The target is a STAS/SEC14 domain-containing protein from Verrucomicrobiaceae.

Target sequence: MSATLLDAADGIVTITINGRLSPEDLAAAHASAGAYLREWAGGSLLIHGEHFQGWTREGDWADLAFQTANDDLIRKMAIVGDTRWQDLVVIFTAKRMRPFPIEYFPIGQTDEALAWLKS

Starting binder sequence: VLSDEEEVEEVLDQVDYLEKLVDKLDDEKLPKPLKRKLRREAKLFKRKLRRSYKNGKIDPEVAELFLDRYAGEFLEMIEKAKKKQQ

Folding the sequences together gives this model.
Amino acid sequence: MSATLLDAADGIVTITINGRLSPEDLAAAHASAGAYLREWAGGSLLIHGEHFQGWTREGDWADLAFQTANDDLIRKMAIVGDTRWQDLVVIFTAKRMRPFPIEYFPIGQTDEALAWLKS
Amino acid sequence: VLSDEEEVEEVLDQVDYLEKLVDKLDDEKLPKPLKRKLRREAKLFKRKLRRSYKNGKIDPEVAELFLDRYAGEFLEMIEKAKKKQQ
């Protein structure tokens, strides 16, 4: 699976992304994350994209159901990934339009990302 | 038949169209700060997407998916602002 919920603890849901991300796999991981955000009445996201290889061309990438349902429940989102993808990820997440901060961290800076999420 | 470069530029021209639609909305229905933000976001989106194409990271099909998603976010922001103005 190109997106998997890896962990949900301490107010942080961790999703790992591997290979070419599909909209179906992202939607499933997001649905799982949303369930924890609702149960906790808010929380943060850590996106681990060390092996991210881009997006599939097929599928419904215009589905905004996760954002619509959960934007008000998200405190912070940290993304760890290769800096070559940073500009496209900023576009994909619509960082500047979110009501919560999103920050991108290079591979190897997971501890910095976690510290930022907790601050 | 369009080249890949022409197809990407056509996608980017659709962002200008969205910006023009915002300009047609009555100022009483859409706050000036939001109009300014949407114009700025459109410029940033175009610049980042064009840069990504130049660097070989996207093709026209990927550019189209980002436009479709961007248009959805653009319209959602307008809808949220309208609810606050009611």

All structures and changes in binding described here are predictions from a computational model, not measurements.

## Design 1: positions 17 and 41

The starting binder is the first template, the best design so far against which a variant is judged. In Y17A + E41Q, Tyr17 has no regular target contact, while Glu41 lies against target Arg96 and Met97 and forms a salt bridge with the former. The pair is predicted to be damaging. The model cannot place this variant reliably, so the contacts do not reveal which mutation is responsible.

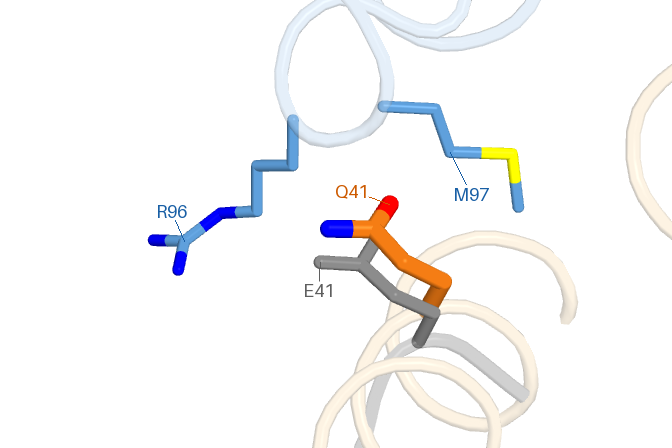
E41Q beside target Arg96 and Met97, with the old side chain gray, the new one orange and target residues blue. Throughout, dashed lines are the polar contacts of just the one model drawn; the text counts only contacts that most of the models share.

## Design 2: positions 41 and 61

E41R + E61K reverses two charges that pair with target Arg96 and Arg57, respectively. The variant is inferior by the score and has no dependable binding mode. Positive side chains facing two arginines probably replace attraction with repulsion.

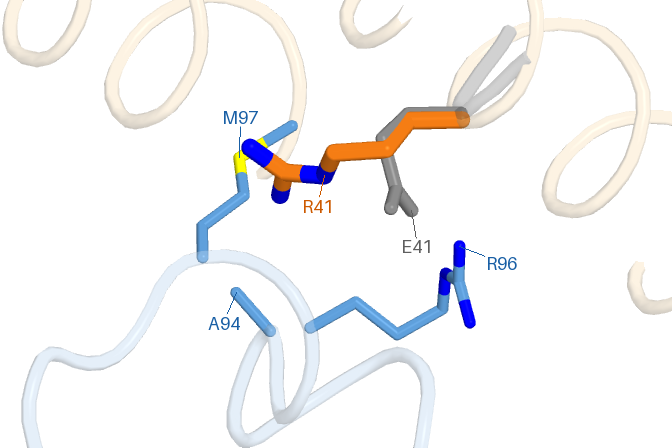
E41R, overlaid on the template's pose, near target Ala94, Arg96 and Met97.

## Design 3: positions 48 and 77

K48R + M77Y changes a lysine that pairs with target Asp87 and touches Ile91, and a methionine resting on target Met97. This is a better predicted binder and becomes the template. Arg48 keeps both contacts and also reaches target Val90, while Tyr77 stays against Met97, now joined by binder Phe74. The larger side chains may cover more nonpolar surface, though their contributions cannot be separated.

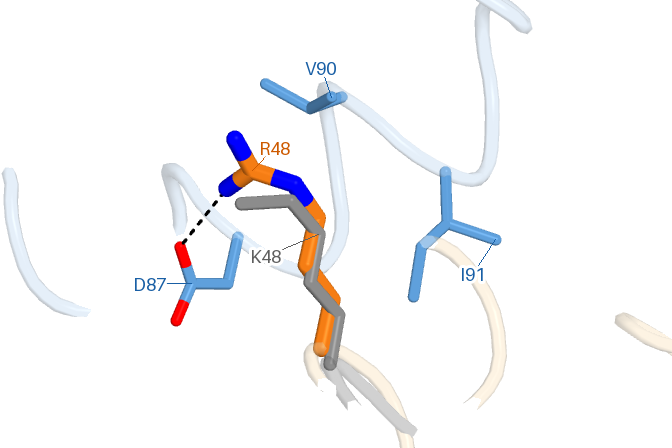
K48R with target Asp87, Val90 and Ile91.

## Design 4: positions 41, 45, 57 and 69

In E41L + F45W + K57R + R69L, Glu41 pairs with target Arg96, Phe45 touches target Ile91, and Lys57 lies along target Arg84. Arg69 hydrogen-bonds to the backbone of target Trp61 and Phe92. The combination is predicted to be severely damaging, and its placement is uncertain. Leucine cannot supply Arg69's hydrogen bonds, which is one plausible cause among four changes.

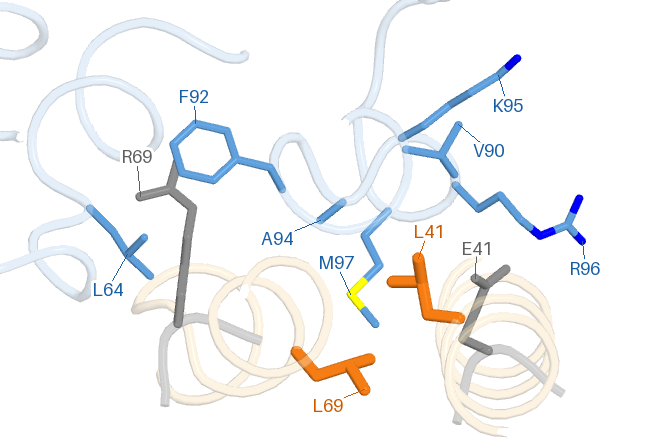
R69L and E41L, overlaid on the template's pose, near target Leu64, Phe92, Arg96 and Met97.

## Design 5: positions 62 and 70

V62M + Y70F alters a valine that only grazes target Arg57 and a tyrosine lying against target Met97. The variant is far superior by the score and is the new template. Met62 reaches target Trp55, Arg57 and Trp61, while Phe70 preserves the Met97 contact. The flexible methionine probably fills space that valine leaves empty, and removing the hydroxyl may suit Met97's nonpolar surroundings. The gain comes despite losing binder Glu61's salt bridge to Arg57.

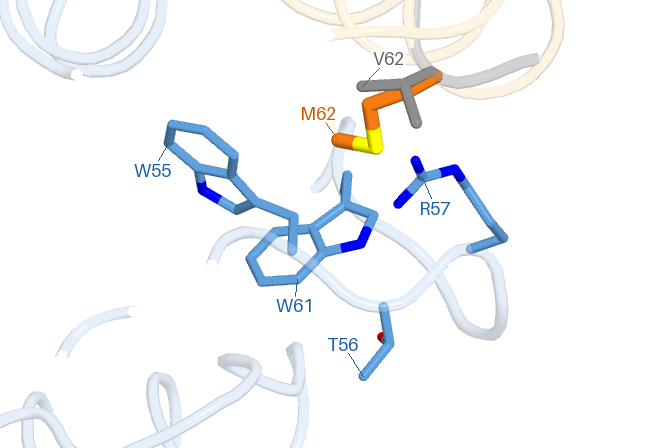
V62M among target Trp55, Arg57 and Trp61.

## Design 6: positions 41, 72 and 73

In E41Q + G72N + E73D, Glu41 pairs with target Arg96, and Gly72 brushes target Leu64. Glu73 contacts target Leu64, Ala94 and Gln67 and pairs with Arg98. The set is predicted to be advantageous and is carried forward.

Asn72 adds a hydrogen bond to the backbone of target Ala62 and rests on Leu64. Gln41 still touches Met97 and Asp73 keeps the other three contacts, but both salt bridges disappear, while binder Glu61 regains its bridge to target Arg57. The new polar contacts may offset the losses. Gln41 is evidently acceptable here, which casts suspicion on Y17A in design 1, although the backgrounds differ.

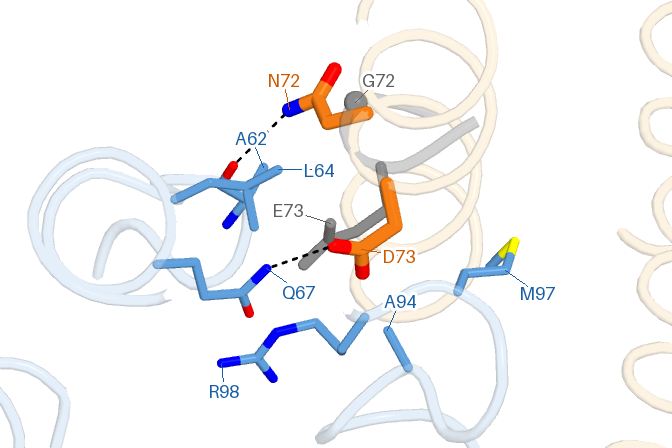
E73D and G72N beside target Ala62, Leu64, Gln67 and Arg98.

## Design 7: positions 70 and 77

F70I + Y77S replaces two aromatic residues that rest on target Met97. The result is a much poorer predicted binder. Ile70 has no lasting target contact, Ser77 scarcely reaches Met97, and binder Arg69 loses a hydrogen bond to target Gln67. The smaller side chains probably leave the methionine poorly covered.

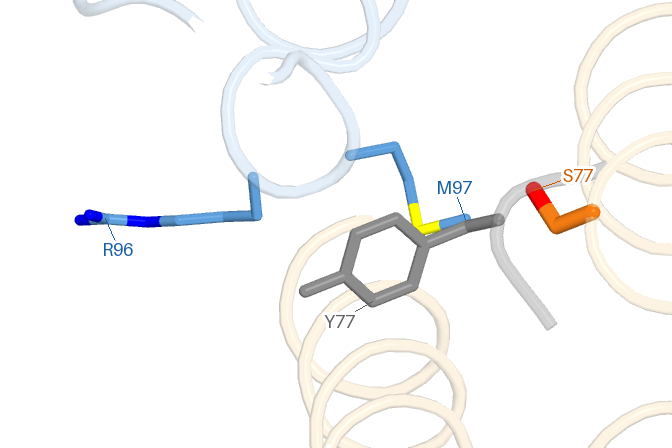
Y77S near target Arg96 and Met97.

## Design 8: positions 59 and 80

D59N + K80E changes an aspartate salt-bridged to target Arg57 and a lysine at the edge of contact with target Asp71. The pair is predicted to be strongly damaging. Asn59 hardly meets Arg57, and Glu80 makes no consistent contact. Losing a salt bridge and placing an acid near Asp71 could both contribute.

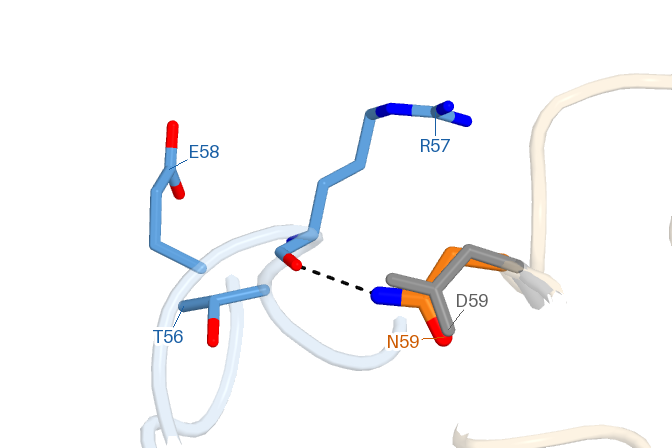
D59N near target Thr56, Arg57 and Glu58, with the template overlaid on the new pose.

## Design 9: positions 68, 70 and 77

In D68S + F70W + Y77Q, Asp68 lightly touches target Ala62, and Phe70 and Tyr77 cover target Met97. The variant is markedly inferior by the score, with no trustworthy pose. Tryptophan may be too bulky at position 70, and glutamine may offer Met97 too little nonpolar surface.

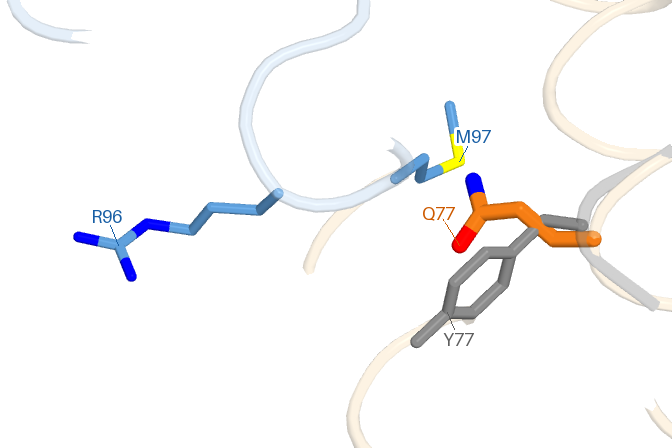
Y77Q, overlaid on the template's pose, near target Arg96 and Met97.

## Design 10: positions 29 and 57

K29T + K57I replaces two loop lysines. Lys29 has no regular target contact, whereas Lys57 touches target Arg84 and Trp85, bringing two positive charges together. This better predicted binder takes over as the template. Ile57 keeps both neighbours and adds target Leu88, while Thr29 remains outside the interface. Relief of repulsion and added hydrophobic contact at position 57 are the likeliest explanation.

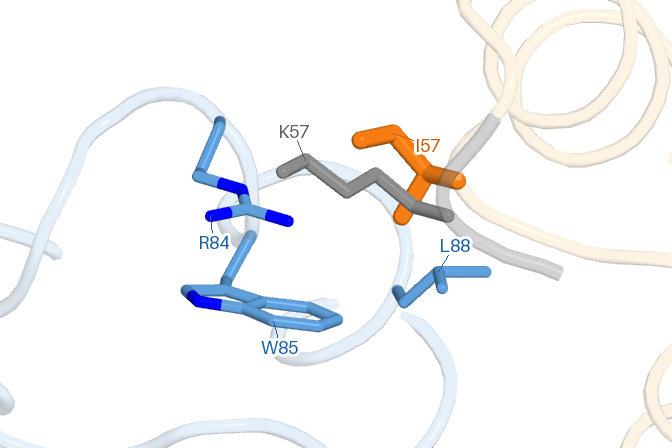
K57I against target Arg84, Trp85 and Leu88.

## Design 11: positions 37, 69 and 70

In K37I + R69E + F70R, Lys37 hydrogen-bonds to the backbone of target Arg96, Arg69 bonds to target Trp61, Gln67 and Phe92, and Phe70 touches target Met97. The set is predicted to be highly damaging, and no convincing complex emerges. Neither isoleucine nor glutamate can donate the original side-chain hydrogen bonds, and Arg70 brings charge to a nonpolar contact.

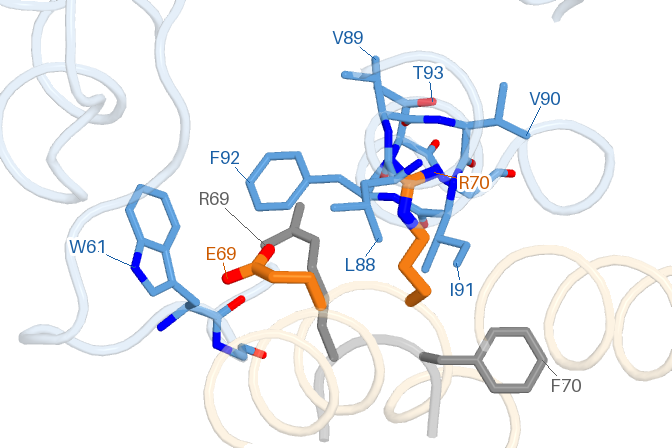
R69E and F70R, overlaid on the template's pose, near target Trp61, Ile91 and Phe92.

## Design 12: positions 59, 69 and 76

D59E + R69W + E76M alters the aspartate paired with target Arg57, the arginine bonded to target Trp61, Gln67 and Phe92, and a glutamate hydrogen-bonded to target Thr68. The variant is inferior by the score.

Glu59 preserves the salt bridge, but Met76 only skims Thr68. Trp69 lies among the target's aromatic residues and keeps the bond to Trp61 while losing the other two. Binder Met62 also loses target Trp55 and Arg57, and binder Glu61 its salt bridge. The large ring may disturb its neighbours while replacing only part of arginine's bonding.

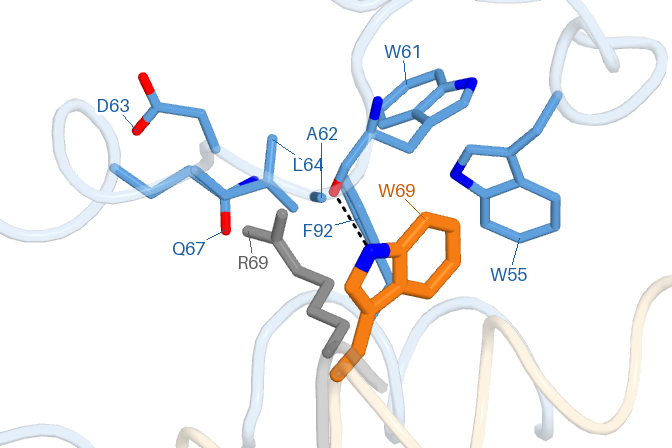
R69W among target Trp55, Trp61, Gln67 and Phe92.

## Design 13: positions 37, 49, 65 and 68

In K37N + L49I + L65I + D68N, Lys37 bonds to the backbone of target Arg96. The others make marginal contacts: Leu49 with target Leu88 and Ile91, Leu65 with target Arg57 and Trp61, and Asp68 with target Ala62. The combination is predicted to be advantageous and becomes the template.

Asn37 retains the backbone bond without a positive charge, Ile49 settles against Ile91, and Ile65 meets Trp61, as does binder Arg69. Asn68 remains peripheral. A closer hydrophobic fit may account for the gain, but no mutation is tested alone.

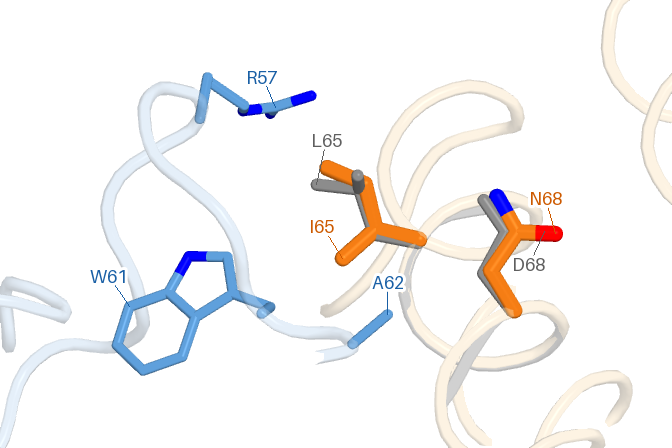
L65I and D68N near target Arg57, Trp61 and Ala62.

## Design 14: positions 49, 58, 76 and 80

In I49V + I58F + E76M + K80G, the isoleucines touch target Ile91 and Leu88, respectively. Glu76 grazes target Leu64 and Thr68, and Lys80 now pairs with target Asp71. This is a poorer predicted binder. Phe58 maintains the Leu88 contact and Met76 leans on Leu64, but Val49 nearly loses Ile91 and Gly80 has no contact. The lost packing and salt bridge probably outweigh the additions.

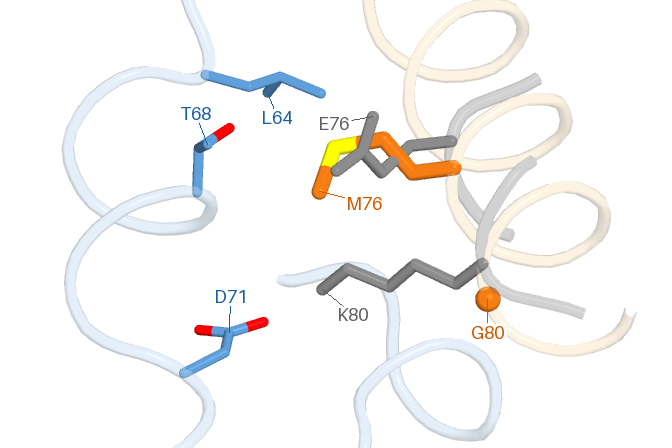
E76M and K80G near target Leu64, Thr68 and Asp71.

## Design 15: positions 59 and 70

D59S + F70A changes the acid paired with target Arg57 and the ring lying on target Met97. The variant is far inferior by the score and cannot be positioned with confidence. The small replacements probably weaken two separate anchors, consistent with designs 7 and 8.

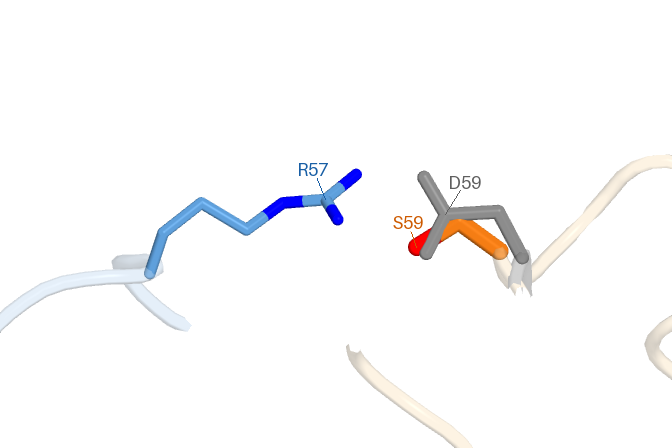
D59S, overlaid on the template's pose, beside target Arg57.

## Design 16: positions 45, 51, 58 and 69

In F45M + R51E + I58V + R69A, Phe45 and Ile58 touch target Ile91 and Leu88, Arg51 pairs with target Asp87, and Arg69 bonds to target Trp61, Gln67 and Phe92. The set is predicted to be very damaging, leaving the binding mode unresolved. Alanine cannot sustain Arg69's network, and Glu51 would be expected to repel Asp87.

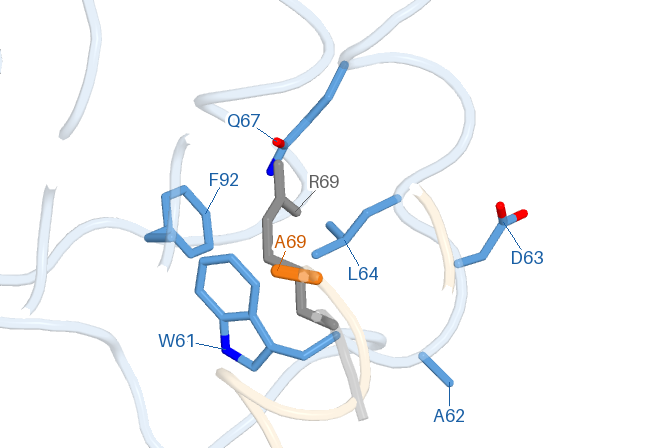
R69A near target Trp61, Leu64, Gln67 and Phe92.

## Design 17: positions 51, 57, 69 and 77

R51K + I57K + R69F + Y77W replaces the residues contacting, in order, target Asp87, the Arg84 and Trp85 pair, the pocket around Trp61 and Phe92, and Met97. The result is a much poorer predicted binder with a different pose. Neither new lysine holds a contact. Phe69 moves to target Ile91, Ala94 and Met97, and Trp77 to target Asp87, Leu88 and Ile91. The shift suggests that Arg69's hydrogen bonds help orient the binder, though the other mutations may contribute.

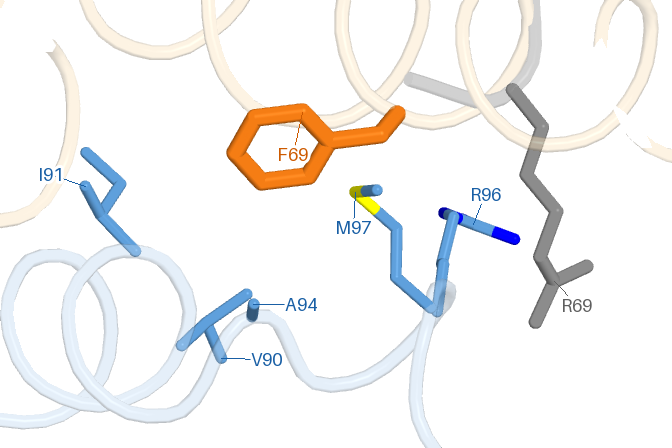
R69F near target Ile91, Ala94 and Met97, with the template overlaid on the new pose.

## Design 18: positions 37, 58, 70 and 72

In N37E + I58T + F70H + N72Y, the asparagines bond to the backbone of target Arg96 and Ala62, while Ile58 and Phe70 touch target Leu88 and Met97. The variant is greatly inferior by the score, and its pose is unreliable. Both backbone bonds are probably compromised, and two hydrophobic contacts become more polar.

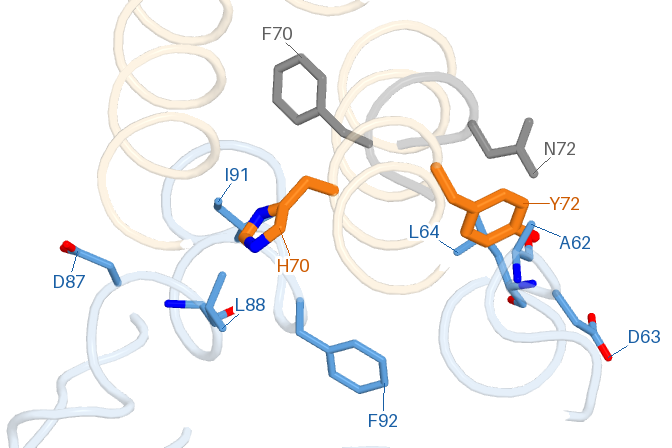
N72Y and F70H, overlaid on the template's pose, near target Ala62, Leu64 and Phe92.

## Design 19: positions 59, 69, 70 and 72

D59E + R69P + F70A + N72D changes the partner of target Arg57, the arginine bonded to target Trp61, Gln67 and Phe92, the ring on target Met97, and the hydrogen-bond partner of target Ala62. The combination is predicted to be severely damaging and yields no credible placement. Proline probably distorts the binder's third helix as well as removing Arg69's bonds, and Ala70 and Asp72 are ill suited to the original contacts.

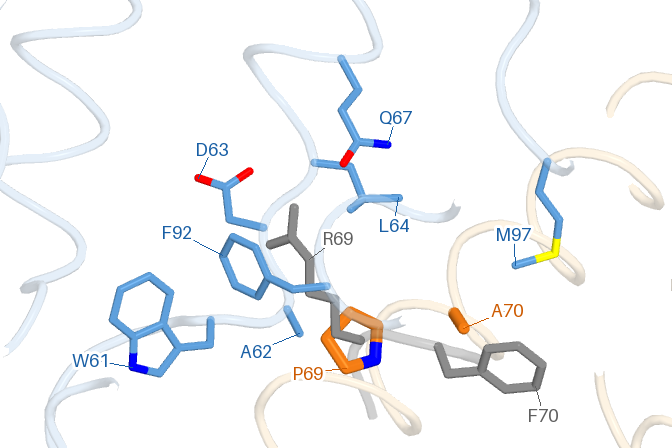
R69P and F70A, overlaid on the template's pose, near target Trp61, Phe92 and Met97.

## What the target wants from a binder

The best design is design 13, which also carries the mutations of designs 3, 5, 6 and 10. It is a far better predicted binder than the starting sequence, and its interface is modelled with confidence.

Final binder sequence: VLSDEEEVEEVLDQVDYLEKLVDKLDDETLPKPLKRNLRRQAKLFKRRIRRSYKNGIIDPEMAEIFLNRFANDFLEYIEKAKKKQQ

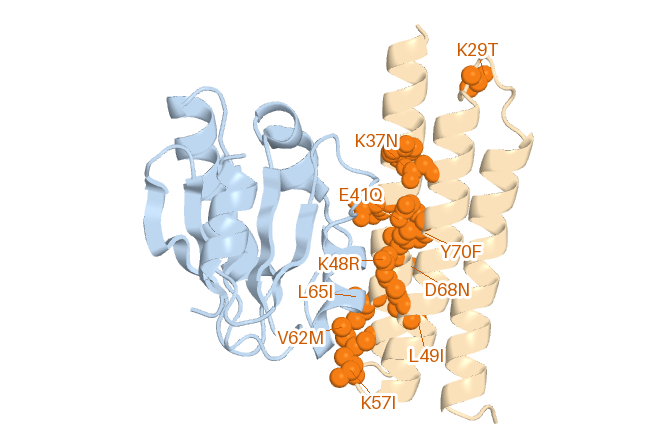
The final complex, with the target pale blue, the binder pale orange and side chains that differ from the start as orange spheres.

The predictions favor a hydrophobic core. Binder Phe45, Ile49, Ile57, Ile58 and Phe66 cover target Trp85, Leu88, Ile91 and Phe92, Met62 and Ile65 meet target Trp55 and Trp61, and Phe70 and Tyr77 cover target Met97. Phe66 is never varied, so its importance is inferred from contacts alone.

They also favor hydrogen-bond donors facing the target's backbone, notably binder Arg69, along with Asn37 and Asn72. Around the core, they favor complementary charges: acids at binder positions 59 and 61 for target Arg57, arginines at 48 and 51 for target Asp87, and lysine at 80 for target Asp71. Neutral residues at binder positions 37 and 41 suffice beside target Arg96.

The predictions disfavor replacing binder Arg69, removing the charge at 59, placing small, polar or oversized residues at 70, shrinking residue 77, and setting positive charges against target Arg57, Arg84 or Arg96. Because every design combines mutations, these preferences rest on recurring patterns and modelled contacts rather than on isolated effects.